Side-chain changes in a minibinder for a bacterial HotDog ACOT-type protein

The target is a bacterial HotDog ACOT-type domain-containing protein: MTNPLRNPVLRVVPGPADINSNGHIFGGWVLSQMDIAGGIVAASVCQGPCATVAIDAMQFIAPIHLRDIISVYAEVEKRGRTSVGIRVEVVATRGYHHEQIKVTSGLFTFVALDEDMRPRPLPAA

The starting design is a 69-residue minibinder: PKLSISIDSEKNILSLKIDIEDGDTSLEEAEQIISDKSEEIEENASSDTAESLQEGLDFMLKRFKELSS

Backbone model:
Amino acid sequence: MTNPLRNPVLRVVPGPADINSNGHIFGGWVLSQMDIAGGIVAASVCQGPCATVAIDAMQFIAPIHLRDIISVYAEVEKRGRTSVGIRVEVVATRGYHHEQIKVTSGLFTFVALDEDMRPRPLPAA
Amino acid sequence: PKLSISIDSEKNILSLKIDIEDGDTSLEEAEQIISDKSEEIEENASSDTAESLQEGLDFMLKRFKELSS
Repeated sequence: MTNPLRNPVLRVVPGPADINSNGHIFGGWVLSQMDIAGGIVAASVCQGPCATVAIDAMQFIAPIHLRDIISVYAEVEKRGRTSVGIRVEVVATRGYHHEQIKVTSGLFTFVALDEDMRPRPLPAA
Repeated sequence: PKLSISIDSEKNILSLKIDIEDGDTSLEEAEQIISDKSEEIEENASSDTAESLQEGLDFMLKRFKELSS
């Protein structure tokens, strides 16, 4: 059985308060969406608390504009002993013809944490 | 924890790592590392790219503070 399309973890529209003086969305807003999406996926792997400890090769490809529809995709790319790497990609849908624009991508690493906020092993796969 | 940052302003790539099992980067040192990288971004990146990279730095400083407390 084949699933040729993946669903985004998040689909959001930025608000006016998220726009900088150039009419583009603040990069911090995008990172927050990516971290939320990555965290949702990472939490299912960690089966408990986890925290972002690395963002690797974060690439800012194109700006986001007001009225863009932002889709955030997040998938497990690799597992370590206490950590999980989540590939996060952001795509904007823009305009009346719904053009798809790749905006940002990066590898987010989350570490599973115990009650004392120390790294703990991931549950068995 | 140890904070490590690398930036490729030409390709608009940012990598940030917090190594929670190595080193003892103080908060003051982390803020200095961020400030130095912020200056590097302002000198080398376009205005649109610079803004996004600056927000990335702020995000990871916040994460460093959370993991260090």

All structures and outcomes here are computed predictions, and none has been tested experimentally.

Is predicted binding gained or reduced with E51Y? Neither; it is about the same. E51, in the binder's second helix, hydrogen-bonds to target N20 and rests against target F26. Tyrosine keeps the F26 contact but gives up the hydrogen bond. Elsewhere, binder N12 loses its backbone bond to target F60, and binder I13 loses touch with target Q59. The contacts don't explain why these losses cost so little. The starting design remains the parent sequence, the one on which the next candidate is built.

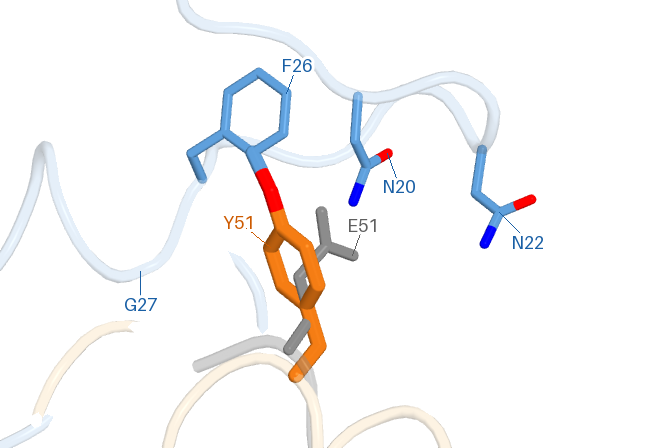
E51Y beside target N20, N22, F26 and G27, with the old side chain in gray, the new one in orange and target residues in blue. Dashes in these pictures mark polar contacts in a single prediction; the text follows the consensus of the predictions, so the two can differ.

Which bin does L16W+S52N belong in: stronger binder, weaker binder or no change? Stronger binder, by a large predicted margin. L16, in the binder's second strand, meets the target only through a backbone hydrogen bond with I55. Tryptophan keeps that bond and lays its broad ring against target strand residues T52, V53, A54 and I55. In the binder's second helix, N52 touches target F60 as serine did, and its amide adds a hydrogen bond to the backbone of target G27.

Binder K11 and N12 also gain contacts with target Q59 and F60, respectively, while binder M60 loses touch with target I55. Covering a largely nonpolar patch with tryptophan is a plausible source of the gain, but this candidate cannot separate the two mutations. Both are carried into the new parent sequence.

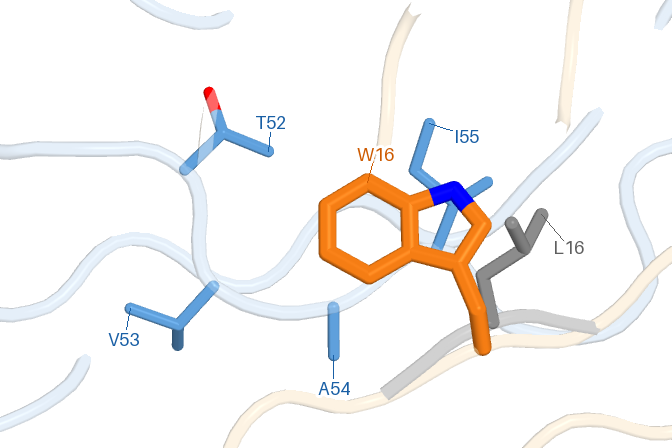
L16W with target T52, V53, A54 and I55.

Is W16M expected to increase the binder's affinity for the target? No; a decrease is expected. Methionine preserves the backbone bond and still touches target I55, but the contacts with T52, V53 and A54 disappear. A slim, flexible side chain apparently cannot cover this stretch of strand as a flat ring does. Because this mutation comes alone, it shows that tryptophan itself matters in the predictions, and W16 stays.

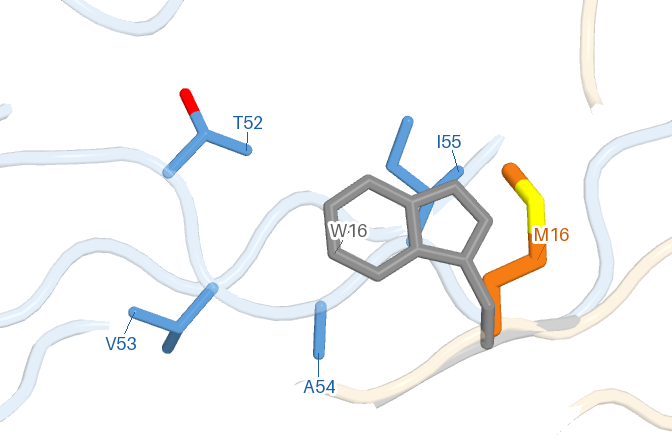
W16M beside target residues T52 through I55.

Might the L14D+E55T variant be expected to bind more poorly? Yes, much poorer binding is expected. L14, in the binder's second strand, pairs its backbone with target M58, whereas aspartate pairs with A57. Nearby, binder K11, N12 and S15 lose hydrogen bonds to target Q59, F60 and D56, respectively, which suggests that the charged replacement disturbs the strand pairing. In the helix, binder E55 lies across target F26, G27 and G28 and bonds to the G28 backbone, while the shorter threonine merely touches G28. Either mutation could be responsible, and neither is kept.

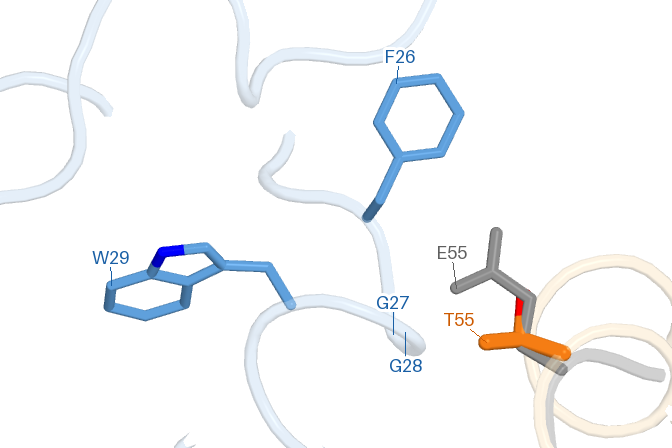
E55T with target F26, G27, G28 and W29.

Does R63K raise or lower predicted binding? It raises it. R63, in the binder's second helix, forms a salt bridge with target D35. Lysine keeps the positive charge and the bridge, and also settles against target T52. Meanwhile, binder W16 gives up its own T52 contact, and binder K11 loses its hydrogen bond to target Q59. The slimmer tip of lysine may fit between D35 and T52 better than arginine's broad guanidinium group. R63K joins L16W+S52N in the parent sequence.

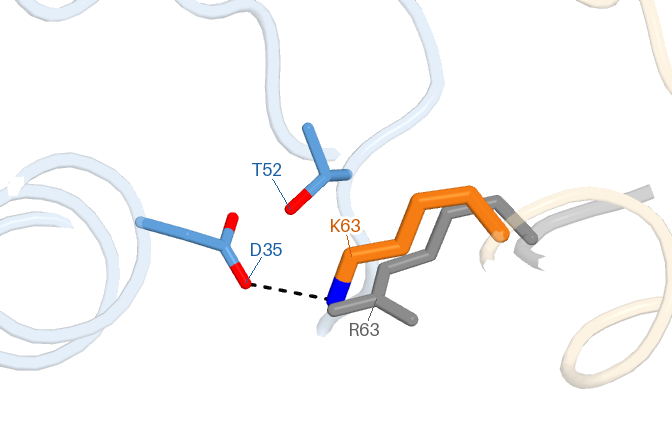
R63K with target D35 and T52.

Would you sort I20M as a stronger binder, a weaker binder or no change? A far weaker binder, according to the prediction. I20 sits in a binder loop against target P119. Methionine keeps that contact and reaches target V53 and L113 too. Binder E21 also gains a salt bridge with target R81, and binder N52 regains a hydrogen bond to the backbone of target G27. These added contacts don't account for the drop. Perhaps the stiffer, branched isoleucine supports the loop better. The parent sequence keeps I20.

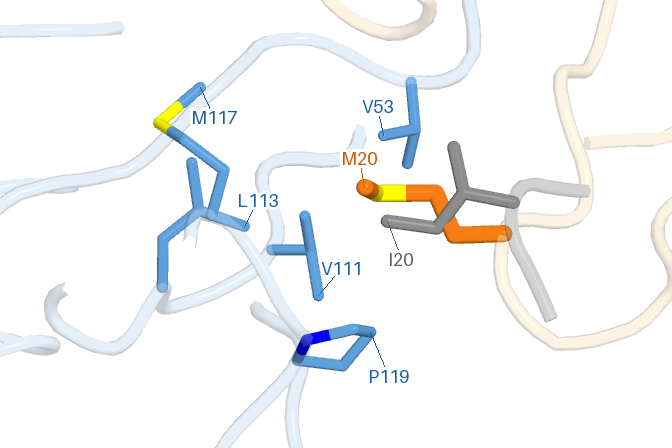
I20M among target V53, V111, L113, M117 and P119.

Should W16L+S47G be expected to increase affinity? No; a large decrease is expected. Leucine retains the backbone bond with target I55 but loses the ring's contacts with V53, A54 and I55. Binder position 47, in the second helix, has no lasting contact with the target as either serine or glycine, and a new hydrogen bond from binder D48 to target H24 does not compensate. Losing tryptophan is the likely cause, although glycine could also loosen the helix. Neither mutation is carried forward.

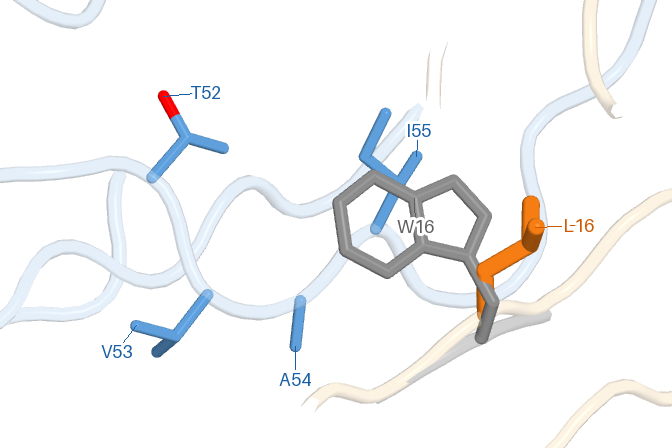
W16L with target T52, V53, A54 and I55.

Might E10K+W16L bind the target more poorly? Yes, far poorer binding is predicted. E10K reverses a charge in a binder loop, where neither side chain steadily engages the target. Leucine again leaves binder position 16 with just its backbone bond. Binder M60 now touches target I55, while binder I13 parts from target Q59. The missing ring is the simplest explanation, though an effect of the charge reversal cannot be excluded. The parent sequence is unchanged.

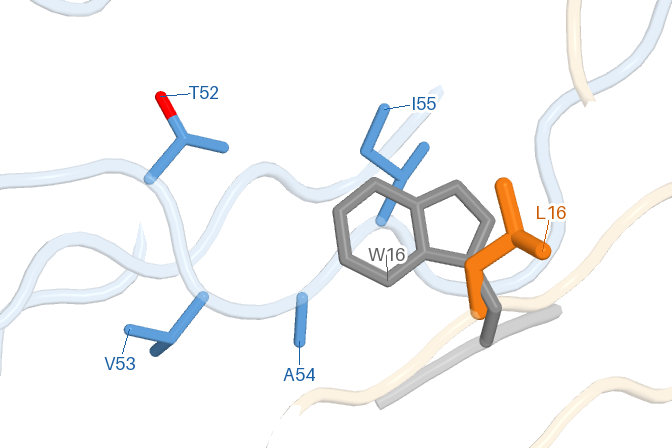
W16L alongside target residues T52 through I55.

Is modelled binding gained or reduced with S9A+W16L? Reduced, and sharply. Binder position 9 lies in a loop and makes no consistent target contact with or without its hydroxyl group. L16 holds the backbone bond but lacks tryptophan's side-chain contacts along the target strand. Binder S15 comes to rest against target D56, and binder M60 against target I55, yet these additions seem a poor substitute for the ring. This candidate is set aside.

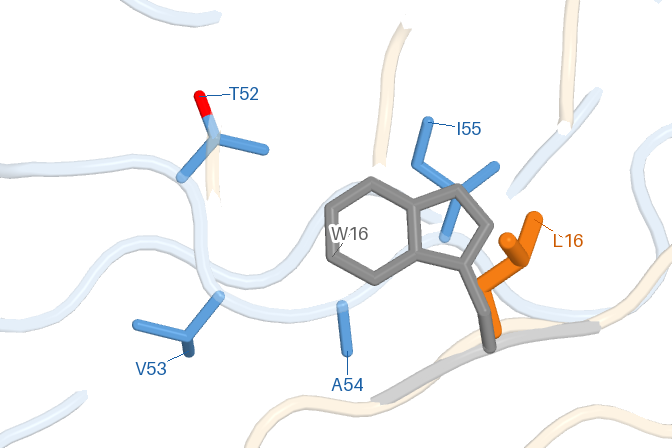
W16L near target T52, V53, A54 and I55.

Where does E21K fall: stronger binder, weaker binder or no change? Weaker binder, with a large predicted loss. Both glutamate and lysine touch target P119 from this binder loop, but lysine puts a positive charge close to target R81. Repulsion is a reasonable inference. The parent sequence has no steady salt bridge here, so a charge can apparently matter without one. E21 is retained.

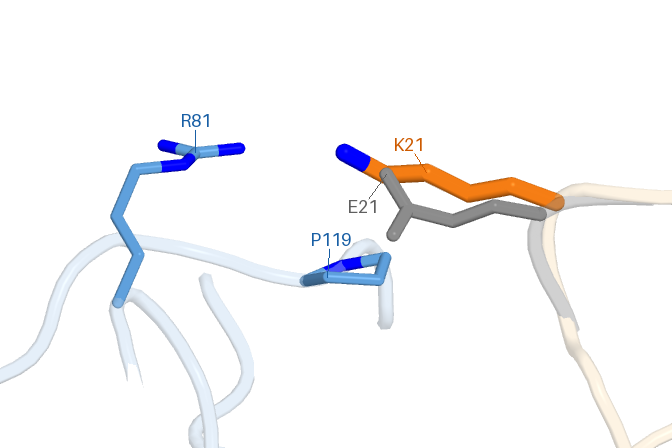
E21K with target R81 and P119.

Is W16L+M60A expected to raise affinity for the target? No; a decrease is expected. In this candidate, leucine touches target A54 and I55 and keeps the backbone bond, but misses V53. Binder position 60, in the second helix, has no persistent target contact before or after shrinking to alanine. The loss is milder than in the earlier W16L candidates, possibly because leucine preserves part of the ring's footprint here. The parent sequence still stands.

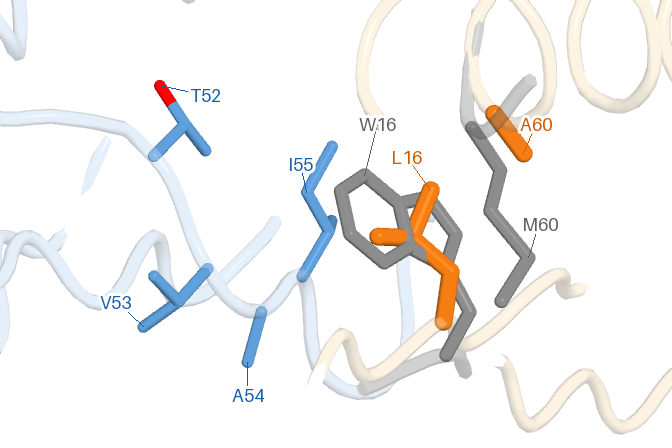
W16L+M60A with target T52, V53, A54 and I55.

Could I13S+E21M be expected to bind more poorly? Yes, the prediction is much poorer binding. I13, in the binder's second strand, spans target A57 and Q59, while the small, polar serine reaches only Q59. Methionine at binder position 21 maintains the contact with target P119 but removes the negative charge near R81. Reduced nonpolar contact and lost attraction may both contribute, and their shares cannot be separated. Both mutations are dropped.

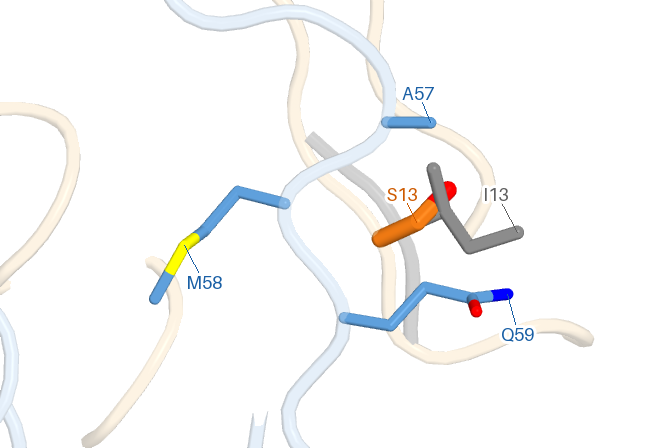
I13S with target A57, M58 and Q59.

Does predicted binding rise or fall with W16L+T25I? It falls a long way. Neither threonine nor isoleucine at binder loop position 25 holds a contact with the target. Binder L16 is once more left with only its backbone bond to target I55, and binder M60 picks up a contact with that same residue. The similar results with different partner mutations point to W16L as the shared problem. Neither mutation is adopted.

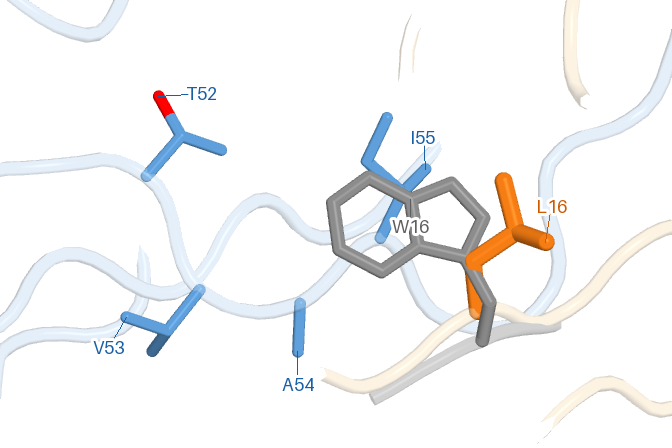
W16L next to target residues T52 through I55.

Which bin fits I13V+L14I: stronger binder, weaker binder or no change? Weaker binder, and the predicted gap is large. Both are conservative mutations in the binder's second strand. Valine still touches target A57 and Q59, and isoleucine keeps the backbone bond with target M58 while adding a side-chain contact to it. Binder S15 and W16 even gain contacts with target D56 and T52, respectively. Nothing in these contacts explains the loss, and the parent sequence keeps I13 and L14.

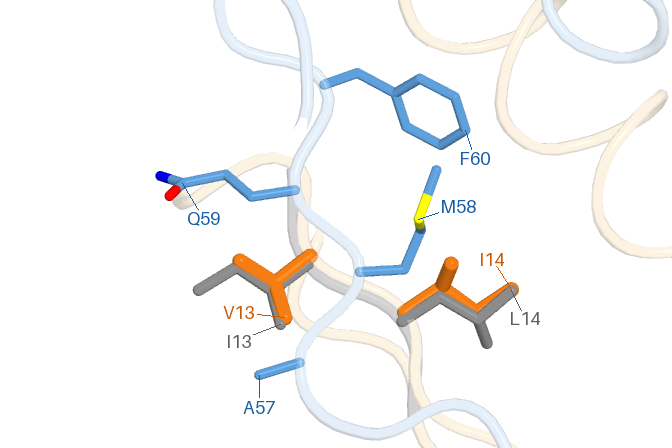
I13V+L14I with target A57, M58, Q59 and F60.

Is an increase in affinity expected from L14M+K17R? No; a large decrease is expected. Methionine preserves the backbone bond from binder position 14 to target M58. Further along the strand, arginine touches target A54 as lysine did and adds a salt bridge with target D56. The contacts again offer no explanation. Every candidate that replaces L14 fares much worse, hinting that leucine's shape matters, but each also carries a second mutation. This pair is not kept.

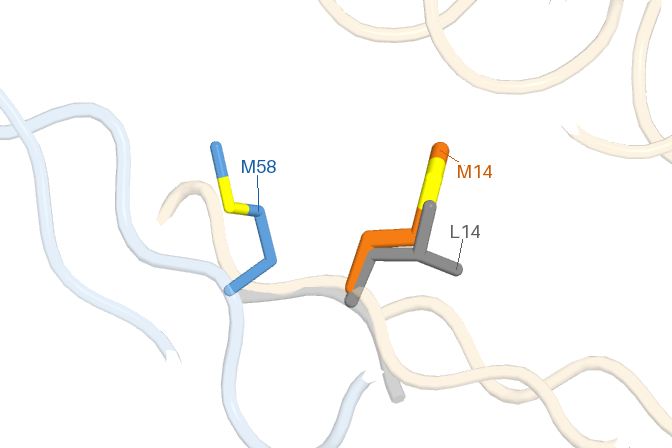
L14M with target M58.

Might the W16V variant be expected to bind the target more poorly? Yes, poorer binding is expected. Valine keeps the backbone bond and side-chain contact with target I55 but does not reach V53 or A54. Other contacts shift: binder S15 meets target D56, binder I18 meets target V53, and binder F59 trades target I55 for F108. Valine generally suits strands, but it seems too small to do the ring's job, so W16 remains.

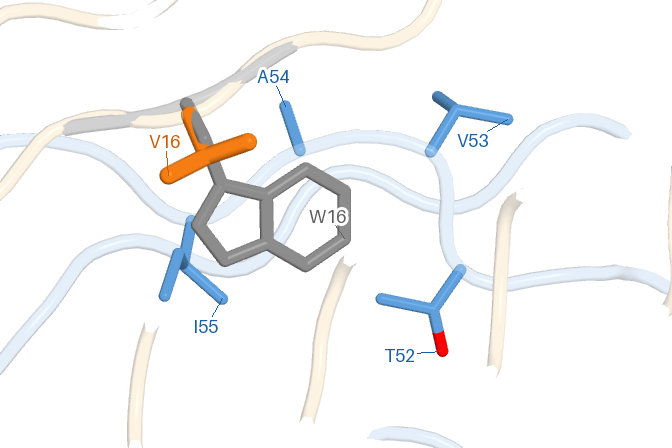
W16V with target T52, V53, A54 and I55.

The best design overall is L16W+S52N+R63K, with a confidently modelled interface and far better predicted binding than the start: PKLSISIDSEKNILSWKIDIEDGDTSLEEAEQIISDKSEEIEENASSDTAENLQEGLDFMLKKFKELSS

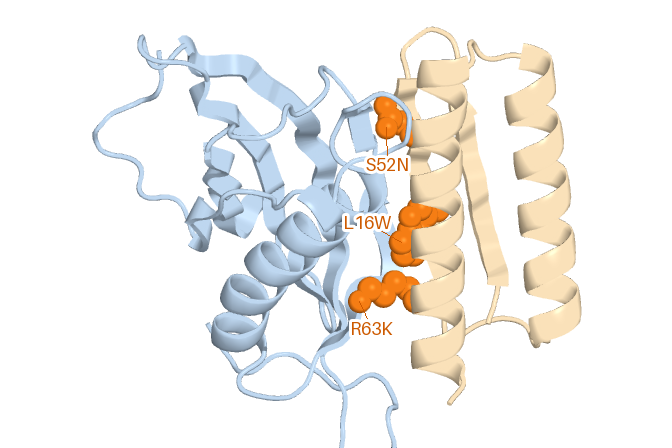
The whole final complex, with the target in pale blue, the binder in pale orange and the side chains changed by L16W+S52N+R63K as orange spheres.

For this target, the predictions favor a binder that pairs a strand with the target's own, through backbone bonds from binder N12, L14, W16 and I18 to target F60, M58, I55 and V53, respectively. The clearest side-chain preference is tryptophan at binder position 16, covering target V53, A54 and I55. Nearby, the binder does best with nonpolar I13 and L14, though that evidence comes from paired mutations. In the following loop, it does best with isoleucine at 20, against target P119, and glutamate at 21, near target R81.

The binder's second helix supplies the rest. Lysine is favored over arginine at position 63, where it pairs with target D35 and touches T52. Binder F59 offers an aromatic ring to target L31, D35 and I55, binder E55 lies over target G27 and G28, and binder N52 meets target F60, although none of these three is tested alone. Binder D48 and E51 hydrogen-bond to target N22 and N20, respectively, and position 51 also tolerates tyrosine.

The predictions argue against smaller aliphatic or methionine side chains at binder position 16, methionine at 20 and a positive charge at 21, and they suggest caution in changing 13, 14 or 55. Extra contacts alone are an unreliable guide, since several candidates gain them and still lose predicted affinity.